Scientist: The target is a DUF721 domain-containing protein: MMKRKDNQLSLGDAIKHMISDLGMEDKILSVQIEEIFVEMMGAYIMKYVESISVQKQVLFIRINSPELRNELQYGKSKIIAHINEEIGKEYLKDVKFN

The starting antibody Fv, numbered sequentially along each chain, is: VH: EVQLVESGGGLVKPGGSLRLSCAASGFTIDDYNMHWVRQTPEKRLEWVATIHWITTVAYFPDSVKGRFTISRDNAKNSLYLQMNSLRAEDTAVYYCAREPTGAGSSGSGIMYVWGQGTTVTVSS VL: DIVMTQTPLSLSVTPGQPASISCKSSQRVLVSRGRTYLNWYLQKPGQSPQLLIYYASNRASGVPDRFSGSGSGTDFTLKISRVEAEDVGVYYCMQATNNLYTFGGGTKVEIK

Structure prediction before any mutation:
């Protein structure tokens, strides 16, 4: 599924409500956020990523390339906006590159 | 309404250079991974360049690596392919293409939007 | 690296009859998060390529359901259940691995 339509999102919204009712939302969102980030970067760029984690609505990325880390700093807003759009809520507040 | 229009093709001698342009309308070019794909006279399709929408990292096949560069100008909403040290086998119609944004799309090779192409002929 | 071999090279089909195109890769096509990174494109005469199938089996927007994709590993198939006149053109499979993309040599489909 490359781009979602409004009517296609109705099933996804129902699934998200069920997960929230089960009290598992933060753990599920953390996994989704990490997967979305991997897909955004692609496998080649991910070779430079040493770790990914989400804590308290912040995405932490450790990168072993100073040049790539600098480029990603300029893209923070795009990364945050894209991830929140994909998960369907304003959840992620910041991305930090170490 | 979304369009890609290539230009800059022409006749060039082996060893020469050309710069191709791809003007985007109906969307903001740095919101998408962008590609160049060429079609040879034998009708083979060959991917030749990609630029990543966030990192600006460029990817090339070995056949053009070191000879071609890809760039974009966000102010002009345009994509470029600089082709140096051209060879007869670089003769092709060159298309620019847009990769969609969404879950699993980056690096997928999924290209919904293509331009009309511009012809490059490398001949003595 | 990864070579994509299509068969047949050309196919002449009576209207209304099925068609089947094979695409074989020299190594396993990338699978990530349940997605098989194998796509199909059609180029109609005088047109730019257009996406038909993505992730091996998903029809692109606007593609009729007479088109279907299947396969895994190294062996993939595009089927057209009933060929129509507008299906004429060259069909290409394409794999994507680590932002490196390889097209098959193409299969020309004609009406006889």
């Amino acid at each position: 599924m490359m781009k979602r339509k409004d009517n296609q999102l109705s099933l996804g919204d129902a699934i998200k409500h069920m997960i929230s009712d089960l009290g598992m939302e933060d753990k599920i969102l953390s996994v989704q956020i990490e997967e979305i980030f991997v897909e955004m970067m692609g496998a080649y760029i991910m070779k430079y990523v040493e770790s990914i984690s989400v804590q308290k609505q912040v995405l932490f990325i450790r990168i072993n390339s100073p040049e790539l880390r600098n480029e990603l700093q300029y893209g923070k807003s795009k990364i945050i906006a894209h991830i929140n759009e994909e998960i369907g809520k304003e959840y992620l507040k910041d991305v930090k590159f170490n | 309404e979304v369009q890609l229009v290539e230009s800059g093709g022409g006749l060039v001698k082996p060893g020469g250079s050309l710069r191709l342009s791809c003007a985007a309308s109906g969307f903001t070019i740095d919101d998408y991974n962008m590609h160049w794909v060429r079609q040879t006279p034998e009708k083979r399709l060959e991917w030749v360049a990609t630029i990543h929408w966030i990192t600006t990292v460029a990817y090339f096949p070995d056949s053009v690596k070191g000879r071609f560069t890809i760039s974009r100008d966000n102010a002009k909403n345009s994509l470029y392919l600089q082709m140096n040290s051209l060879r007869a086998e670089d003769t092709a119609v060159y298309y620019c293409a847009r990769e969609p944004t969404g879950a699993g799309s980056s690096g997928s090779g999924i290209m919904y939007v293509w331009g009309q192409g511009t012809t490059v002929t490398v001949s003595s | 690296d990864i070579v994509m071999t299509q068969t047949p090279l050309s196919l002449s089909v009576t209207p209304g009859q099925p068609a089947s195109i094979s695409c074989k890769s020299s190594q396993r096509v990338l699978v990530s998060r349940g997605r098989t990174y194998l796509n199909w494109y059609l180029q109609k005469p005088g047109q730019s390529p257009q996406l038909l199938i993505y992730y091996a089996s998903n029809r692109a927007s606007g593609v009729p359901d007479r088109f279907s994709g299947s396969g895994s590993g190294t062996d993939f198939t595009l089927k057209i259940s009933r060929v129509e006149a507008e299906d004429v053109g060259v069909y290409y499979c394409m794999q994507a691995t680590n932002n490196l993309y390889t097209f098959g040599g193409g299969t020309k489909v004609e009406i006889k």

Colleague: Every structure and binding outcome here comes from computation rather than experiment.

Scientist: What affinity change is expected from heavy T55V, A58S, G104S and I110R?

Colleague: None to speak of, so the start remains the running best. Heavy V55 keeps threonine's contacts with target I45, L68 and L72 and adds E71, suggesting that a similar shape suffices. The pose shifts, and heavy 104's backbone hydrogen bond moves from target E39 to E86. Heavy 58 and 110 make no lasting contact.

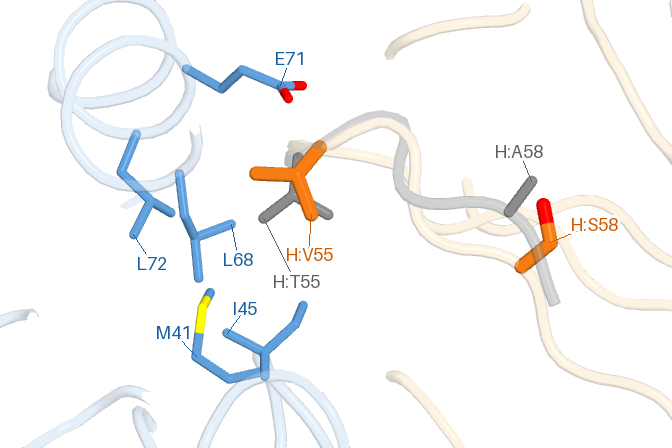
Heavy T55V and A58S with target I45, L68, E71 and L72, showing old side chains in gray, new in orange and target residues in blue. Here and below, any dashes link polar atoms that lie close in one sampled model; the discussion ignores those that don't recur across predictions.

Scientist: Would light R33H help or hurt?

Colleague: Neither, in the prediction. Arginine forms salt bridges with target E35 and E39, whereas histidine touches and hydrogen-bonds to E39 alone, which apparently compensates.

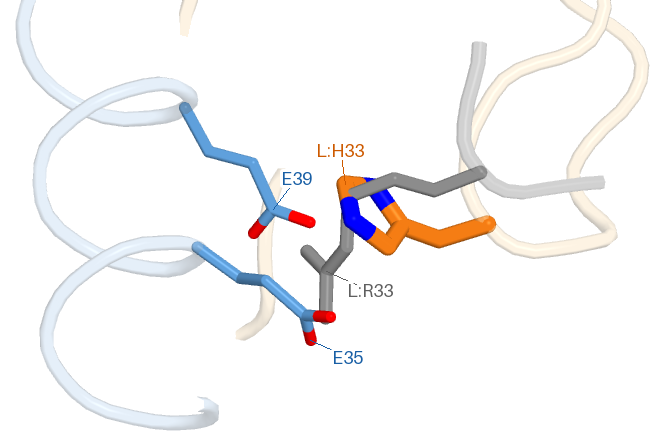
Light R33H with target E35 and E39.

Scientist: Is it true that heavy D31Y, G102V and S106L with light N99H bind more poorly than the running best?

Colleague: Yes, predicted binding weakens. Heavy L106 reaches target H82 but lacks serine's hydrogen bond to the M40 backbone. Heavy Y31 meets target K78, light H99 bonds to target E39's backbone, and heavy V102 stays peripheral. The pose shifts, costing heavy H52 its bond to target M41, but no single change can be blamed.

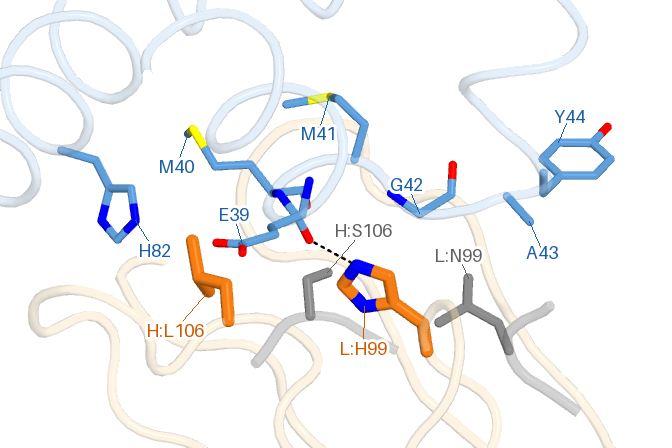
Heavy S106L and light N99H with target E39, M40 and H82.

Scientist: What's the verdict on heavy S106P?

Colleague: Very favourable: predicted binding improves greatly, making this the running best. Proline gives up serine's contacts with target M40 and rests against H82. In the shifted pose, heavy T101's backbone bonds to target H82, and light S32 to target E39. The rigid ring may hold CDR-H3 in a shape that suits these helices.

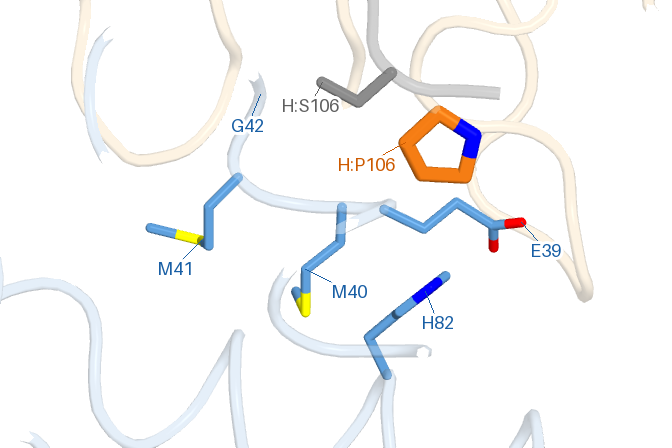
Heavy S106P with target E39, M40 and H82.

Scientist: Would you expect heavy A58G and I110R with light A96S and N99D to loosen the hold?

Colleague: No, the modelled hold tightens, and all four carry forward. Light N99 only grazes target G42 and A43, while aspartate settles against both and hydrogen-bonds to the A43 and Y44 backbone. A carboxylate suits the exposed amides at a helix's start. The other three make no stable contact, though this round cannot separate their effects.

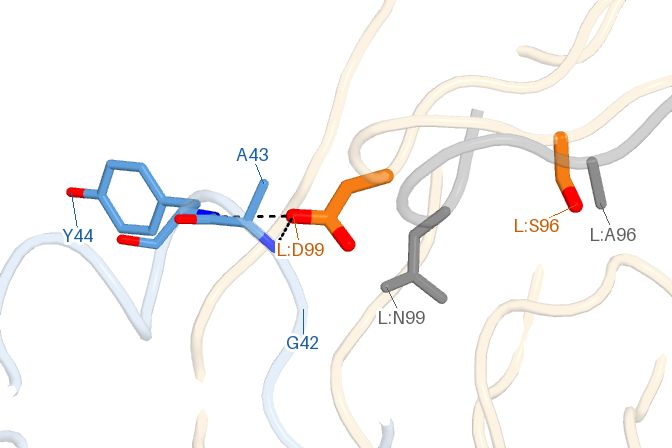
Light N99D and A96S with target G42, A43 and Y44.

Scientist: Do heavy G58A, S105Y and P106S with light D99N bring stronger binding?

Colleague: No, predicted binding weakens sharply. Light 99 loses its bonds to the target backbone, and heavy 105 its bond to target E39. Heavy S106 regains target M40, but removing the proline probably costs more than that returns.

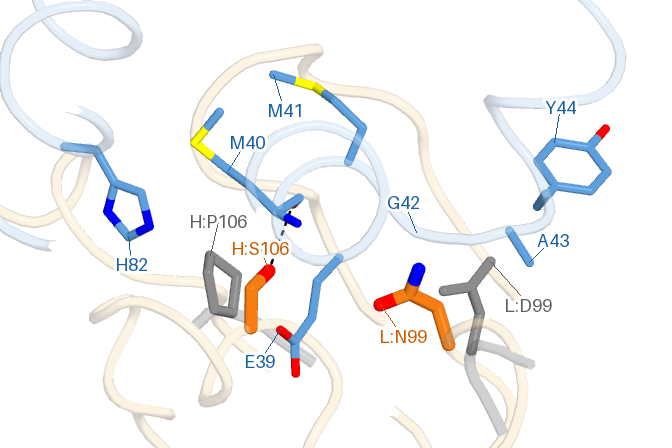
Light D99N and heavy P106S with target M40, A43, Y44 and H82.

Scientist: What is the expected affinity change for heavy T55N?

Colleague: A decrease. Threonine nestles among target I45, L68, E71 and L72, while asparagine retains only I45. A polar amide seems a poor substitute for a branched side chain on this largely hydrophobic patch.

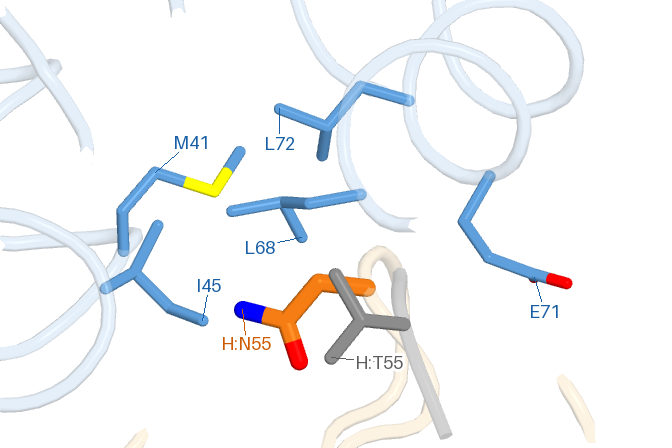
Heavy T55N with target I45, L68, E71 and L72.

Scientist: Would heavy N33E help or hurt?

Colleague: Neither, as modelled. Neither side chain engages the target consistently. Heavy D30 loses its salt bridge to target K78 without evident cost.

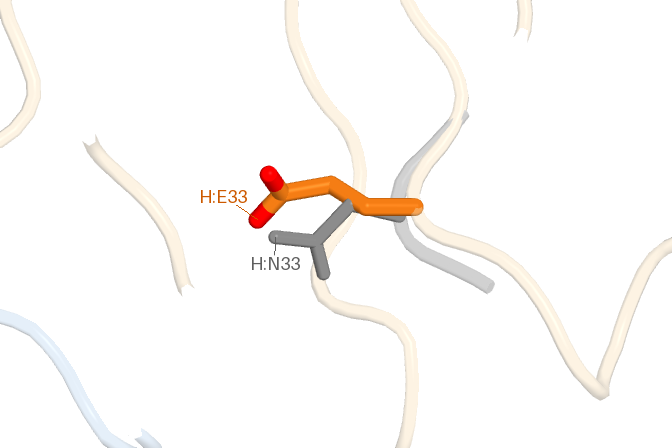
Heavy N33E, with no target residue close enough to draw.

Scientist: Does light R33W bind more poorly than the running best, in your opinion?

Colleague: Yes, far more poorly by prediction. Arginine pairs with target E39 and E86. Tryptophan instead lies against target M46 and V49 through I52 in a shifted pose. Since histidine is tolerated in the starting design, the trouble may be a bulky hydrophobic ring at an acidic site, beyond the lost charge.

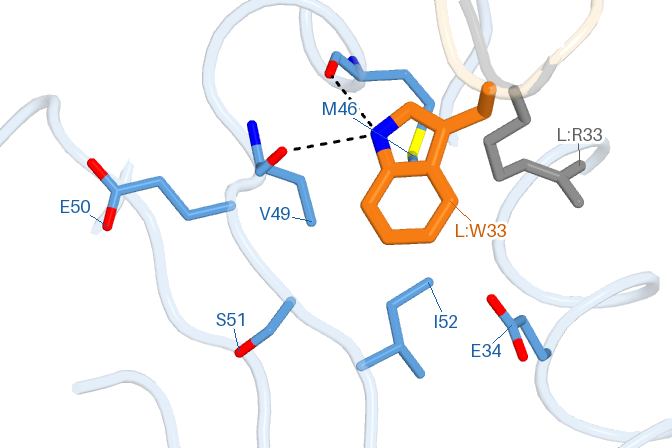
Light R33W with target M46 and V49 through I52, the old binder laid onto the new pose.

Scientist: What's the verdict on heavy T56N?

Colleague: Neutral, with computed binding unchanged. Asparagine loses threonine's packing and backbone bond with target E71 but keeps a side-chain hydrogen bond to it, which may be enough.

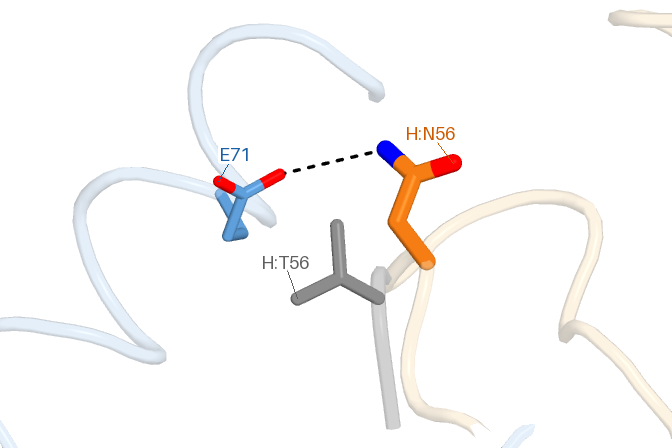
Heavy T56N with target E71.

Scientist: Would you expect heavy Y32G to loosen the hold?

Colleague: No, the predicted hold tightens, and this becomes the running best. Neither residue has a lasting target contact. Elsewhere, heavy H52 regains its bond to target M41's backbone, while heavy D31 loses a salt bridge to target K78. The contacts don't clearly explain the gain.

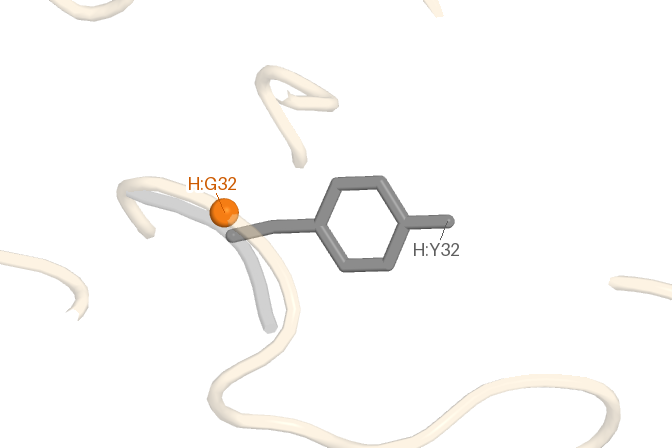
Heavy Y32G, with no target residue close enough to draw.

Scientist: Do heavy T55I, V57L, S105Y and P106R strengthen binding?

Colleague: No, computed binding is much weaker. Heavy I55 loses target L68, while heavy L57 keeps target Y44 and I45. Heavy Y105 drops the bond to target E39, and heavy R106 bonds to target H82 but leaves M40. Disturbing CDR-H3 is a plausible cause, though it isn't isolated.

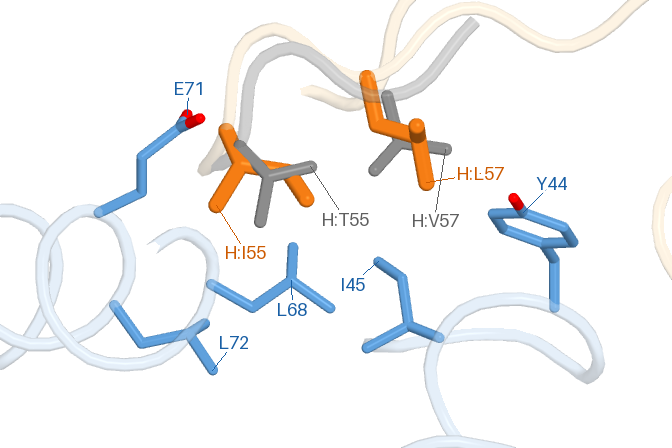
Heavy T55I and V57L with target Y44, I45, L68 and L72.

Scientist: What affinity change is expected from heavy Y59I, T101I and S105F with light D99L?

Colleague: A decrease. Heavy I101 gains packing against target H82, but hydrogen bonds vanish from heavy 59 to target M41, heavy 105 to target E39, and light 99 to target A43 and Y44. These hydrophobic side chains cannot satisfy those polar partners, which probably explains the drop.

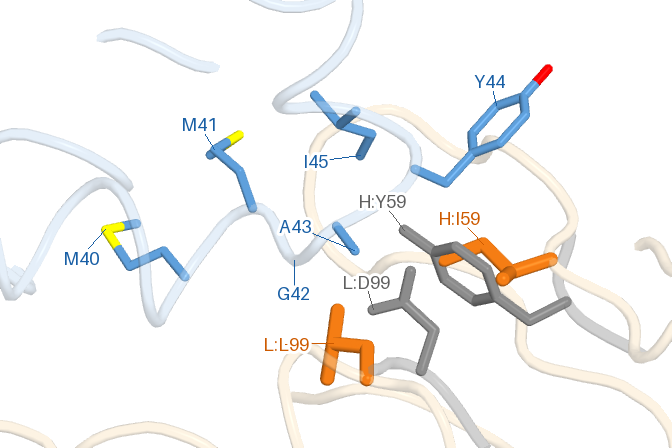
Light D99L and heavy Y59I with target M41 through Y44.

Scientist: Would heavy D30H, H52V, T56R and A103H help or hurt?

Colleague: Hurt, and badly, in the prediction. Heavy V52 cannot make histidine's bonds to the target M40 and M41 backbone. Heavy H30 loses the salt bridge to target K78, heavy R56 keeps only its backbone bond to target E71, and heavy 103 remains marginal. Several losses may add up.

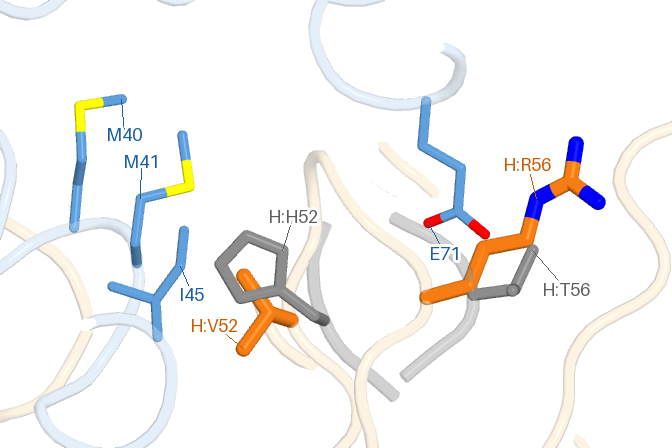
Heavy H52V and T56R with target M40, M41 and E71.

Scientist: Is it true that heavy V57Y binds more poorly than the running best?

Colleague: No, predicted binding is comparable, so valine stays. Tyrosine keeps target Y44 and I45 and adds Y48 and L68, while heavy T55 slips off target E71. There seems to be room for a ring, but no reward.

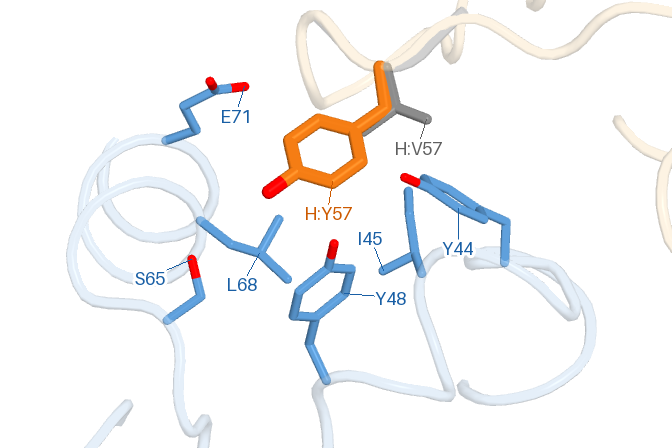
Heavy V57Y with target Y44, I45, Y48 and L68.

Scientist: What's the verdict on heavy W53Y?

Colleague: Neutral for modelled binding. Tryptophan spans target M40, K78 and H82, while tyrosine keeps only K78. The contacts don't explain why that costs so little.

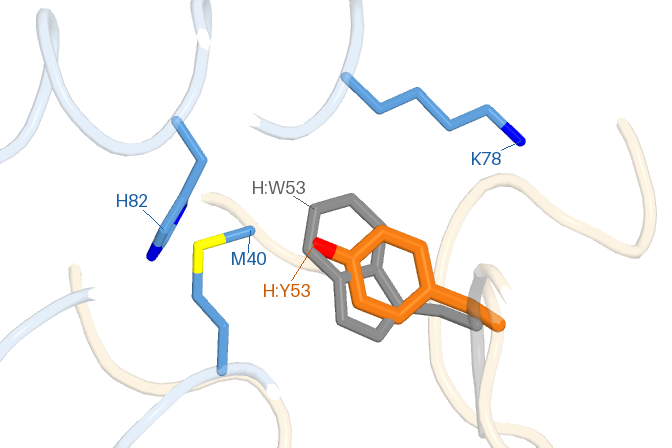
Heavy W53Y with target M40, K78 and H82.

Scientist: Would heavy H52S and Y59D with light Y37N and D99F loosen the hold?

Colleague: Yes, the predicted hold loosens. Heavy S52 and light F99 both lose hydrogen bonds to the target backbone, and phenylalanine's packing along target M40 to G42 apparently cannot compensate. Heavy D59 bonds to target Y44's backbone but gives up tyrosine's contacts, and light N37 loses a faint touch on target E39.

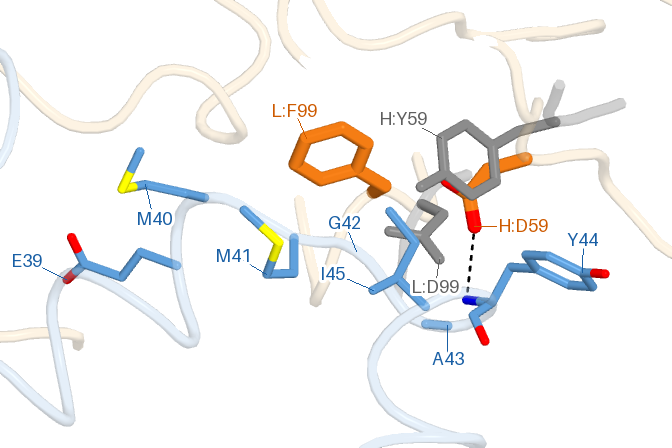
Light D99F and heavy Y59D with target E39 through I45.

Scientist: Which design comes out best overall?

Colleague: The one carrying heavy Y32G, A58G, S106P and I110R with light A96S and N99D, predicted to bind far better than the start: VH: EVQLVESGGGLVKPGGSLRLSCAASGFTIDDGNMHWVRQTPEKRLEWVATIHWITTVGYFPDSVKGRFTISRDNAKNSLYLQMNSLRAEDTAVYYCAREPTGAGSPGSGRMYVWGQGTTVTVSS VL: DIVMTQTPLSLSVTPGQPASISCKSSQRVLVSRGRTYLNWYLQKPGQSPQLLIYYASNRASGVPDRFSGSGSGTDFTLKISRVEAEDVGVYYCMQSTNDLYTFGGGTKVEIK

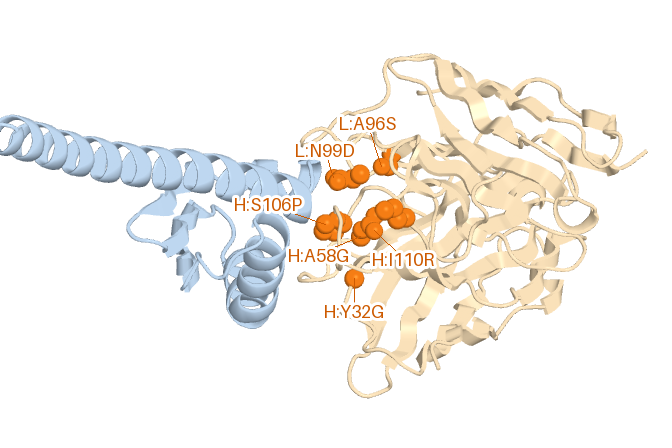
The final complex, with the target pale blue, the binder pale orange and side chains that differ from the start as orange spheres.

Scientist: So what does this target want from a binder?

Colleague: The predictions most clearly favour proline at heavy 106, against target M40 and H82, and glycine at heavy 32, which probably acts indirectly. Each helps as a single change.

They also favour hydrogen-bonding partners for the target backbone from M40 to Y44: histidine at heavy 52, tyrosine at heavy 59 and aspartate at light 99, although that evidence comes from grouped changes.

The target's hydrophobic patch around I45, L68 and L72 suits a small branched residue at heavy 55, flanked by heavy I54 and V57. Its acidic residues take polar or positive partners, with light R33 and heavy S105 at target E39, and threonine or asparagine at heavy 56 for target E71. Target K78 meets heavy D30 and an aromatic ring at heavy 53.

The predictions argue against asparagine at heavy 55 and tryptophan at light 33 and, less certainly, against aromatics at heavy 105 or hydrophobic replacements for the side chains that bond to the target backbone.